# Minibinder mutants against a clostridial L,D-transpeptidase family protein

The target was an L,D-transpeptidase family protein from Clostridia, possibly a single domain of it.

Target sequence: MMRGGMSITINLTQRRLYLYQGERLYNSYPIAIGKPSNPSPVGKWTIVNKVILDGKQVYGTRWLGLSKPNYGIHGTNNPSSIGKAVSLGCIRMYNHDIEAIFPVVTIGTEVEIISGAHGSGYPLPPYNPTTTPASNTNQGGGRTYTVQKGNTLWAIAKKLGISLQDLIKANPGINPDILYPGQVINLP

Starting binder sequence: MTKEEIIEMIIKKAEGMNKDQIVKLMNLAQGGTLSKEMLAEHKELSKKDQLKMLEAMLQWYFQ

Computed backbone of the complex, before any changes:
């Protein structure tokens, strides 16, 4: 297997799909995930089929089947669902997003579905701050904090005068040992 | 017969079926494991798209 091949990581806590070329993040996309009663399947899978659809029905314009039977990554005819935990377990994307990845995702592409942060060092997606209120400065007191180079959760908690336990609880699934510059974390 | 010839024969026969019958074939190609709700989603597809999905499922089924 060539290291430069495409792979997909889906983070259910963040409700985002990350497309990698080798170890480099190529792009990321918002997604809908399975509702609590029908959770998306955490694990390591592969793409086993690819189908172009007419786009008028629930699966939208593209279907990428997973090696887990009954599960896939697909488009949608209900774009307002993107970002929500509302599906029967499949991963939904905007049609234009799945159309963008469809040509570069091949049968055999690895897909890992995870819940929360892993200790694996996966990079977070590029953050687009242009429309986001400045609620996260290094001064604290807002809803969020943007991680600076060299930050740890302990140091952030100490700097901002908040309990480390509360900071961890505000960020379920976070790996406190591995933070990335630009990563946005919740403040209690 | 080759795997490809078997799949082609199944698809030609499915072209003459109604949508409910095609969804039953899709379920069989997935090992009979589709949930009732997923079957309902498959029924919403056009017949043309159902046949595309069925063909893709059969490629995996017969590997």
């Amino acid at each position: 297997m060539m290291r430069g091949g495409m792979s997909i990581t889906i983070n259910l806590t963040q409700r985002r799909l990350y497309l990698y070329q080798g170890e480099r993040l190529y792009n990321s996309y918002p997604i809908a995930i399975g509702k609590p009663s029908n959770p998306s399947p955490v694990g390591k899978w592969t793409i086993v089929n690819k189908v172009i659809l007419d786009g008028k029905q629930v699966y939208g314009t593209r279907w990428l089947g997973l090696s887990k039977p009954n599960y896939g990554i697909h488009g949608t005819n209900n774009p307002s669902s993107i970002g929500k935990a509302v599906s029967l377990g499949c991963i939904r994307m905007y049609n234009h997003d799945i159309e963008a990845i469809f040509p570069v995702v091949t049968i055999g592409t690895e897909v890992e579905i995870i819940s929360g942060a892993h200790g694996s060092g996966y990079p977070l997606p590029p953050y687009n701050p242009t429309t986001t209120p400045a609620s996260n400065t290094n001064q604290g007191g807002g809803r969020t904090y943007t991680v600076q180079k060299g930050n740890t959760l302990w140091a952030i908690a100490k700097k901002l005068g908040i309990s480390l336990q509360d900071l961890i609880k505000a960020n379920p699934g976070i790996n406190p040992d591995i933070l990335y510059p630009g990563q946005v974390i919740n403040l209690p | 017969m080759t795997k490809e010839e078997i799949i082609e024969m199944i698809i030609k026969k499915a072209e003459g079926m109604n949508k409910d019958q095609i969804v039953k074939l899709m379920n069989l190609a997935q090992g009979g494991t589709l949930s009732k709700e997923m079957l309902a989603e498959h029924k919403e597809l056009s017949k043309k798209d159902q046949l595309k999905m069925l063909e893709a499922m059969l490629q995996w089924y017969f590997q």

All structures and binding effects described here were inferred by computation, and none was observed in an experiment.

## 1. Lys3Arg

Lys3Arg was predicted to be tolerated, with essentially no change in binding. Binder position 3 lay in helix 1, and neither side chain made lasting contact with the target, so the exchange of positive charges had little to act on. Elsewhere, binder Met38 settled against target Asn70, without evident benefit. The starting design remained the template, the best design so far and the basis for the next mutant.

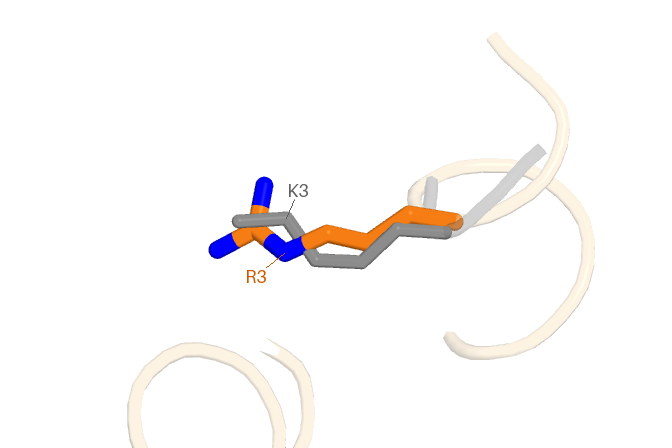
Close-up of Lys3Arg, with the old side chain in gray and the new one in orange; target residues, blue in these close-ups, are too distant to appear here. The close-ups each come from a single predicted structure, whose polar contacts are dashed; the discussion ignores those that don't recur across predictions.

## 2. Leu34Tyr/Met53Ile

The Leu34Tyr/Met53Ile mutant was expected to be a weaker binder. In a binder loop, Tyr34 rested against target Asn70 as leucine had, and binder Met38 again met Asn70. In helix 4, Met53 had reached target Val51, Leu53, Tyr59 and Trp63, whereas isoleucine kept only Val51 and Leu53. A shorter, branched side chain probably could not extend to the aromatic part of this hydrophobic patch, although the tyrosine may also have contributed. Neither replacement was kept.

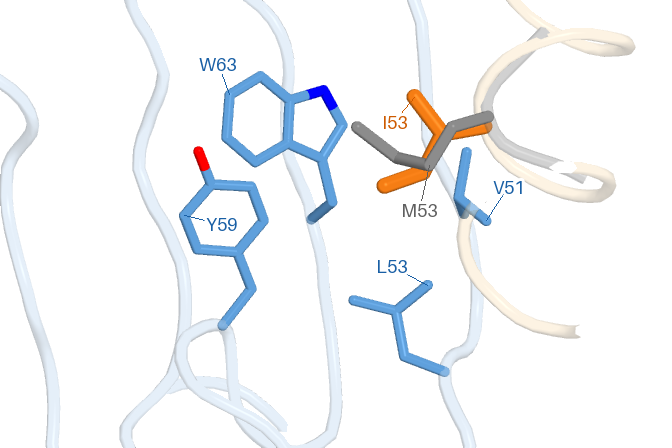
Met53Ile shown with target Val51, Leu53, Tyr59 and Trp63.

## 3. Lys52Arg

Lys52Arg left predicted binding about where it was. Lys52, in binder helix 4, had lain against target Val51 and donated a hydrogen bond to the backbone of Ile52. Arginine only grazed the target stretch from Val51 to Asp54, while the contact between binder Met38 and target Asn70 reappeared. The lysine's interactions therefore seemed dispensable, at least with a positive charge still present. The template was unchanged.

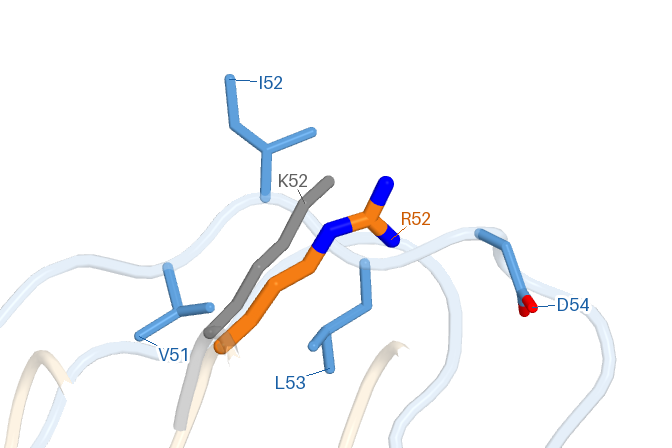
Lys52Arg beside target Val51, Ile52, Leu53 and Asp54.

## 4. Asp49Glu/Ala56Ile

Asp49Glu/Ala56Ile was predicted to be severely damaging. Both positions lay in binder helix 4. Asp49 had contacted target Leu53 and Asp54, hydrogen bonding to the backbone of Asp54 despite their like charges, and Ala56 had sat against target Asn49. The mutant could not be placed reliably on the target, so its new contacts were unknown. Isoleucine may have been too bulky for the alanine's space, or the longer glutamate may have disturbed the backbone bond. The pair was discarded.

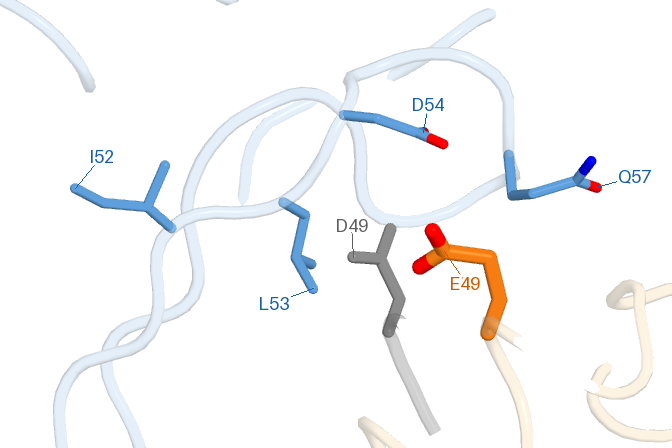
Asp49Glu with target Ile52, Leu53, Asp54 and Gln57.

## 5. Glu44Met

Glu44Met was predicted to be tolerated but brought no clear gain. Glu44, in binder helix 3, had only brushed target Gln57, and methionine made similarly glancing contact with Gln57 and Val58. This position was probably too peripheral to bury a hydrophobic side chain. Binder Met38 once more leaned on target Asn70, suggesting that this contact formed readily and was not specific to any replacement. The template stayed as it was.

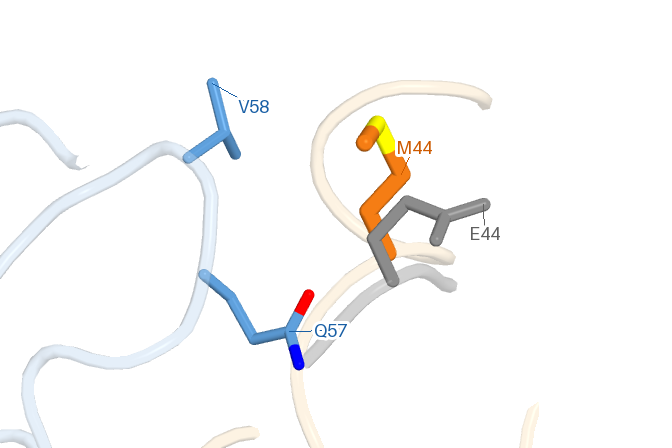
Glu44Met near target Gln57 and Val58.

## 6. Met57Phe

The Met57Phe mutant was expected to be a stronger binder. Met57, in binder helix 4, had made only slight contact with target Asn49. Phenylalanine lightly touched both Asn49 and Trp63, part of the patch already engaged by binder Met53. A rigid aromatic ring may have covered the edge of that patch better, though such faint contacts did not fully explain the gain. This mutant became the template.

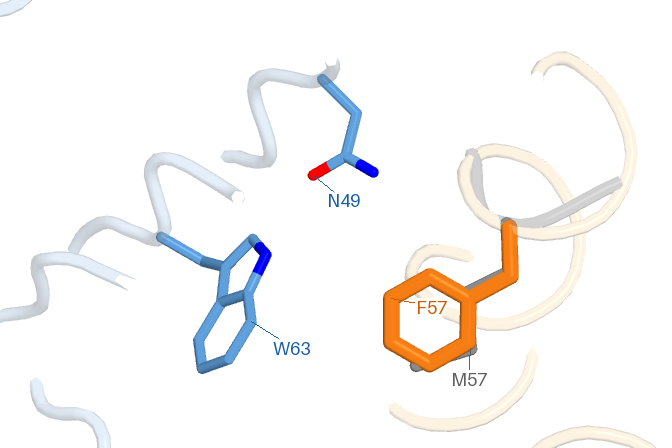
Met57Phe with target Asn49 and Trp63.

## 7. Ala56Asp

On its own, Ala56Asp was predicted to be highly damaging. The methyl group of Ala56 had fitted against Asn49 on a target strand, and with aspartate no dependable binding arrangement emerged. A carboxylate there would need extra room and might lose its surrounding water without finding a partner. Together with the earlier mutant containing Ile56, this suggested that helix 4 approached the strand too closely for larger side chains. Alanine was retained.

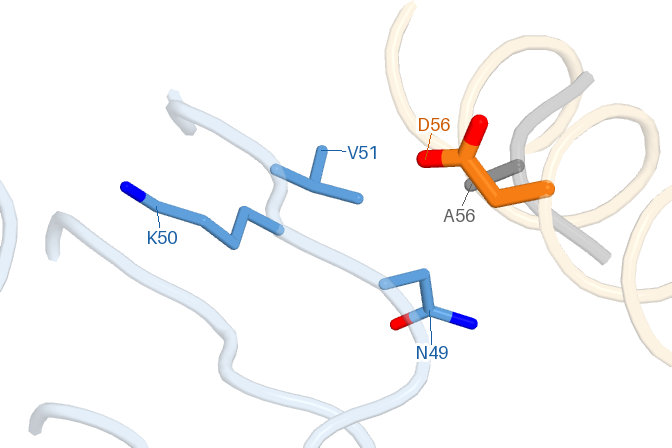
Ala56Asp facing target Asn49, Lys50 and Val51.

## 8. Glu37Gly/Ala56Leu

A much weaker binder was expected from Glu37Gly/Ala56Leu. Glu37, in binder helix 3, had rested on target Leu88, and Ala56 on target Asn49, but the mutant's position on the target was too uncertain to assign contacts. Glycine removed a side chain and could have loosened the helix, so leucine could not be blamed alone. Still, every mutant with a larger residue at position 56, charged or hydrophobic, had fared similarly, which pointed to crowding. The template kept both original residues.

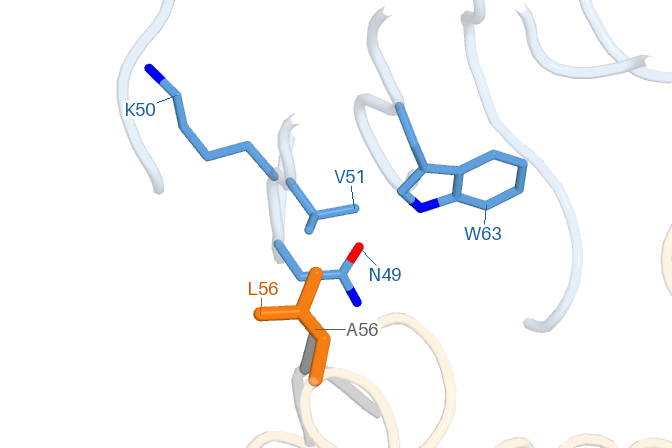
Ala56Leu with target Asn49, Lys50, Val51 and Trp63.

## 9. Glu37Tyr/Glu44Asp

Glu37Tyr/Glu44Asp, both in binder helix 3, was predicted to be strongly damaging. Tyr37 lay against target Leu88 as glutamate had. Asp44 went beyond the earlier light contact with target Gln57 and Val58, pressing on Val58 and hydrogen bonding to its backbone. Elsewhere, binder Asp49 lost its packing against target Asp54. These changes did not account for so large a decline, although aspartate's poor helix-forming tendency may have played a part. The new hydrogen bond was no guarantee of improvement, and the mutant was set aside.

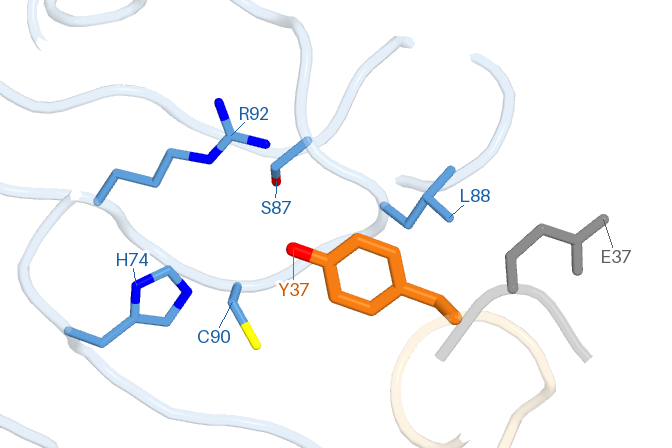
Glu37Tyr with target His74, Ser87, Leu88, Cys90 and Arg92.

## 10. Gln30Leu

Gln30Leu was predicted to be tolerated, performing much like the template. Gln30, in binder helix 2, had hydrogen bonded to the backbone of target Asn70. Leucine had no polar side-chain group to do so and merely skimmed Pro69 and Asn70. The bond apparently contributed little, perhaps because water could satisfy the same backbone group. The replacement was not carried forward.

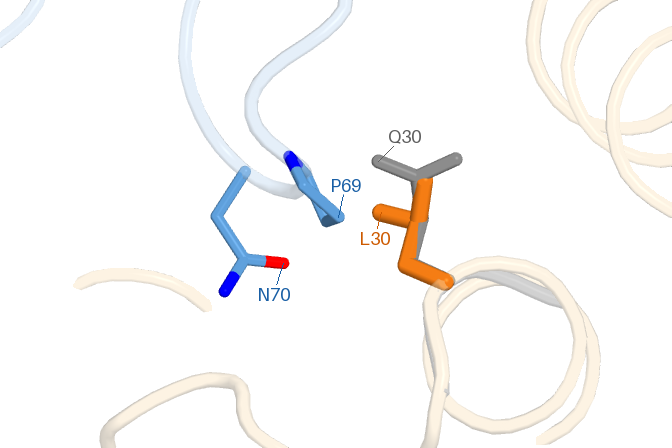
Gln30Leu next to target Pro69 and Asn70.

## 11. Met38Glu/Glu41His

The Met38Glu/Glu41His mutant was expected to bind more weakly. In binder helix 3, Met38 had rested on target Leu88 in this template, whereas glutamate only just reached Tyr59 and Leu88. His41 preserved the contacts of Glu41 with target Val58, Tyr59 and Leu88, but not its hydrogen bond to Tyr59. Binder Gln30 also lost its bond to the target Asn70 backbone. Either looser packing at position 38 or the missing tyrosine bond could have been responsible, and neither replacement was adopted.

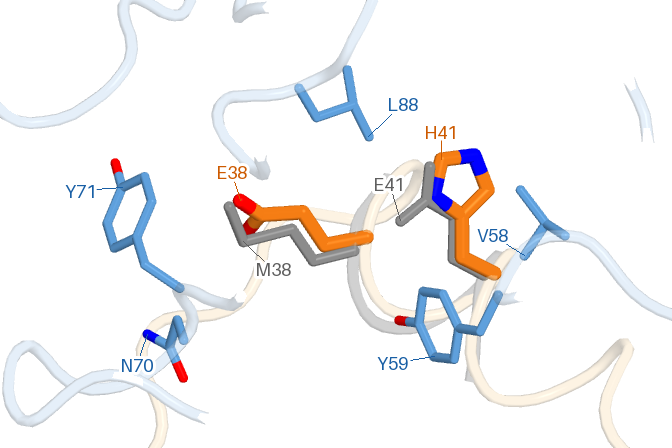
Glu41His and Met38Glu with target Val58, Tyr59, Asn70, Tyr71 and Leu88.

## 12. Asn18Ser/Glu41Asp

Asn18Ser/Glu41Asp was predicted to be damaging. Position 18, in a binder loop, had no persistent target contact with either residue. Asp41 still touched target Val58 and Tyr59 but lost the Leu88 contact and the hydrogen bond to Tyr59. Around target Asn70, binder Gln30 gained packing and binder Thr33 lost a hydrogen bond. Position 41 was the likelier cause, since aspartate preserved the charge but shortened the reach. Both histidine and aspartate had missed the Tyr59 bond, suggesting that glutamate's length and chemistry mattered together. The template stood.

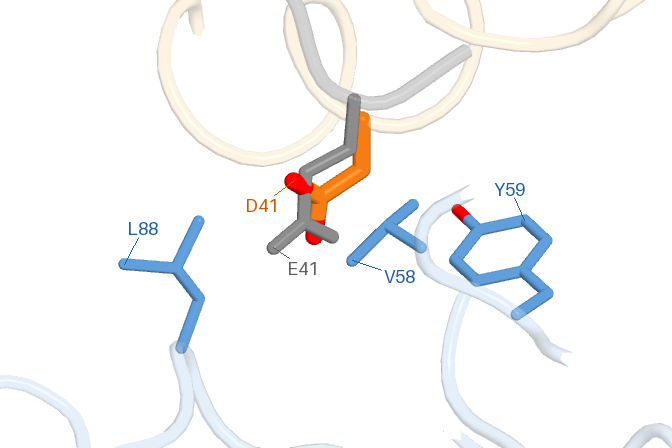
Glu41Asp with target Val58, Tyr59 and Leu88.

## 13. Trp60Gln

Trp60Gln was predicted to be advantageous. Trp60, in binder helix 4, had lain against target Val48. Glutamine maintained that contact and added a hydrogen bond to target Asn49, so a flexible amide seemed to suit this partly polar strand better than a large ring. Farther away, binder Thr33 and Ser35 gained backbone hydrogen bonds to target Asn70, while side-chain bonds from Gln30 and Thr33 to that residue disappeared. Binder Lys52 also drew away from target Val51. The mutant, carrying Phe57 and Gln60, became the template.

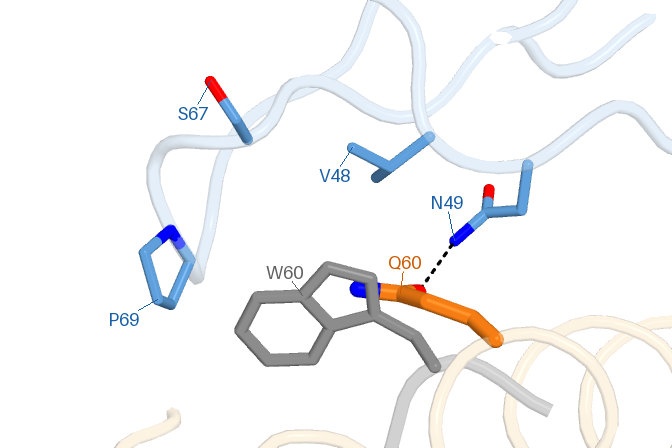
Trp60Gln with target Val48, Asn49, Ser67 and Pro69.

## 14. Met38Arg/Glu44Lys

Met38Arg/Glu44Lys was expected to give a stronger binder. In helix 3 of this template, Met38 had simply rested against target Asn70. Arginine kept that contact and hydrogen bonded to the backbones of target Asn70 and Leu88, its long side chain and guanidinium group bridging two loops. Lys44 only brushed target Gln57, where glutamate had brushed Gln57 and Val58, and binder Thr33 lost its backbone bond to Asn70. The arginine bridge was the more plausible source of the gain, but the charge reversal at position 44 was not tested separately. Both replacements entered the template.

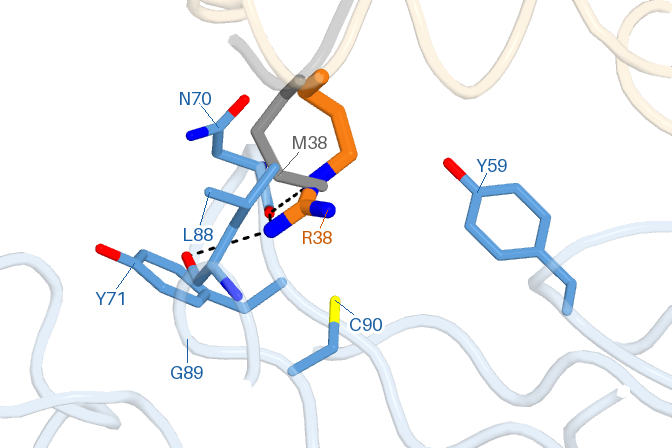
Met38Arg with target Tyr59, Asn70, Tyr71, Leu88, Gly89 and Cys90.

## 15. Arg38Leu/Asp49Lys

Arg38Leu/Asp49Lys was predicted to be very damaging. Leu38 lost the arginine's bonds to target Asn70 and Leu88 and only grazed Val58 and Tyr59. Lys49 removed the like-charge pairing with target Asp54, but it also gave up the bond to that residue's backbone, bonding instead to the Ile52 backbone while still touching Leu53.

The binder shifted on the target. Its Leu45, Ala56 and Phe57 gained contacts with target Gln57, Asn49 and Trp63, respectively, while its Ser35 lost hydrogen bonds to Asn70 and its Glu41 no longer packed against Tyr59. Losing anchors in both helices probably outweighed any relief of repulsion, though their shares could not be separated. The template was retained.

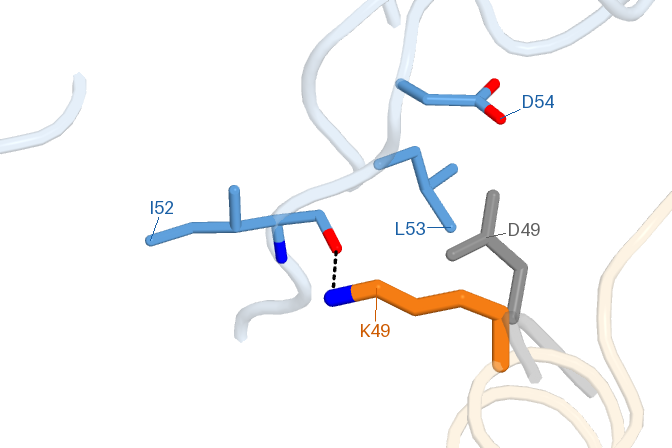
Asp49Lys with target Ile52, Leu53 and Asp54.

## The resulting design and the target's preferences

The best design overall was mutant 14, carrying Met38Arg/Glu44Lys/Met57Phe/Trp60Gln. It was expected to be a much stronger binder than the starting design, and its interface was modelled with confidence.

Final binder sequence: MTKEEIIEMIIKKAEGMNKDQIVKLMNLAQGGTLSKERLAEHKKLSKKDQLKMLEAFLQQYFQ

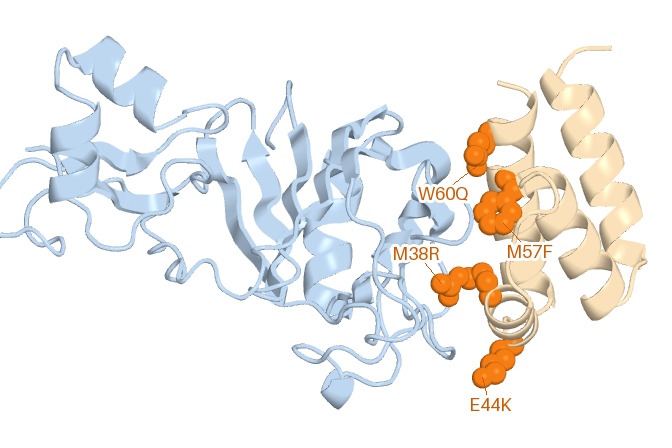
The whole final complex, with the target in pale blue, the binder in pale orange and the side chains that differ from the start as orange spheres.

Along the target's loops, the predictions favored a long hydrogen-bond donor, arginine, at binder position 38 to join the backbones of Asn70 and Leu88, with binder Leu34 and Ser35 also engaging Asn70. They favored glutamate at position 41, lying across target Val58, Tyr59 and Leu88, although its hydrogen bond to Tyr59 was not evident in the final model. Binder His42 bonded to that tyrosine and Leu45 rested against it, but neither was varied.

In helix 4, the predictions favored a long, flexible hydrophobic residue at position 53 for target Val51, Leu53, Tyr59 and Trp63, an aromatic ring at 57 against target Asn49, and an amide at 60 for target Val48 and Asn49. Asp49 of the binder, bonded to the target Asp54 backbone, appeared worth keeping despite the like charges. Positions 3, 30, 44 and 52 each accepted a lone replacement with little predicted effect.

The clearest thing to avoid was a side chain larger than alanine at binder position 56. On the less certain evidence of paired replacements, the predictions also disfavored shortening positions 41 or 53, placing leucine or glutamate at 38, and replacing Glu37 or Asp49.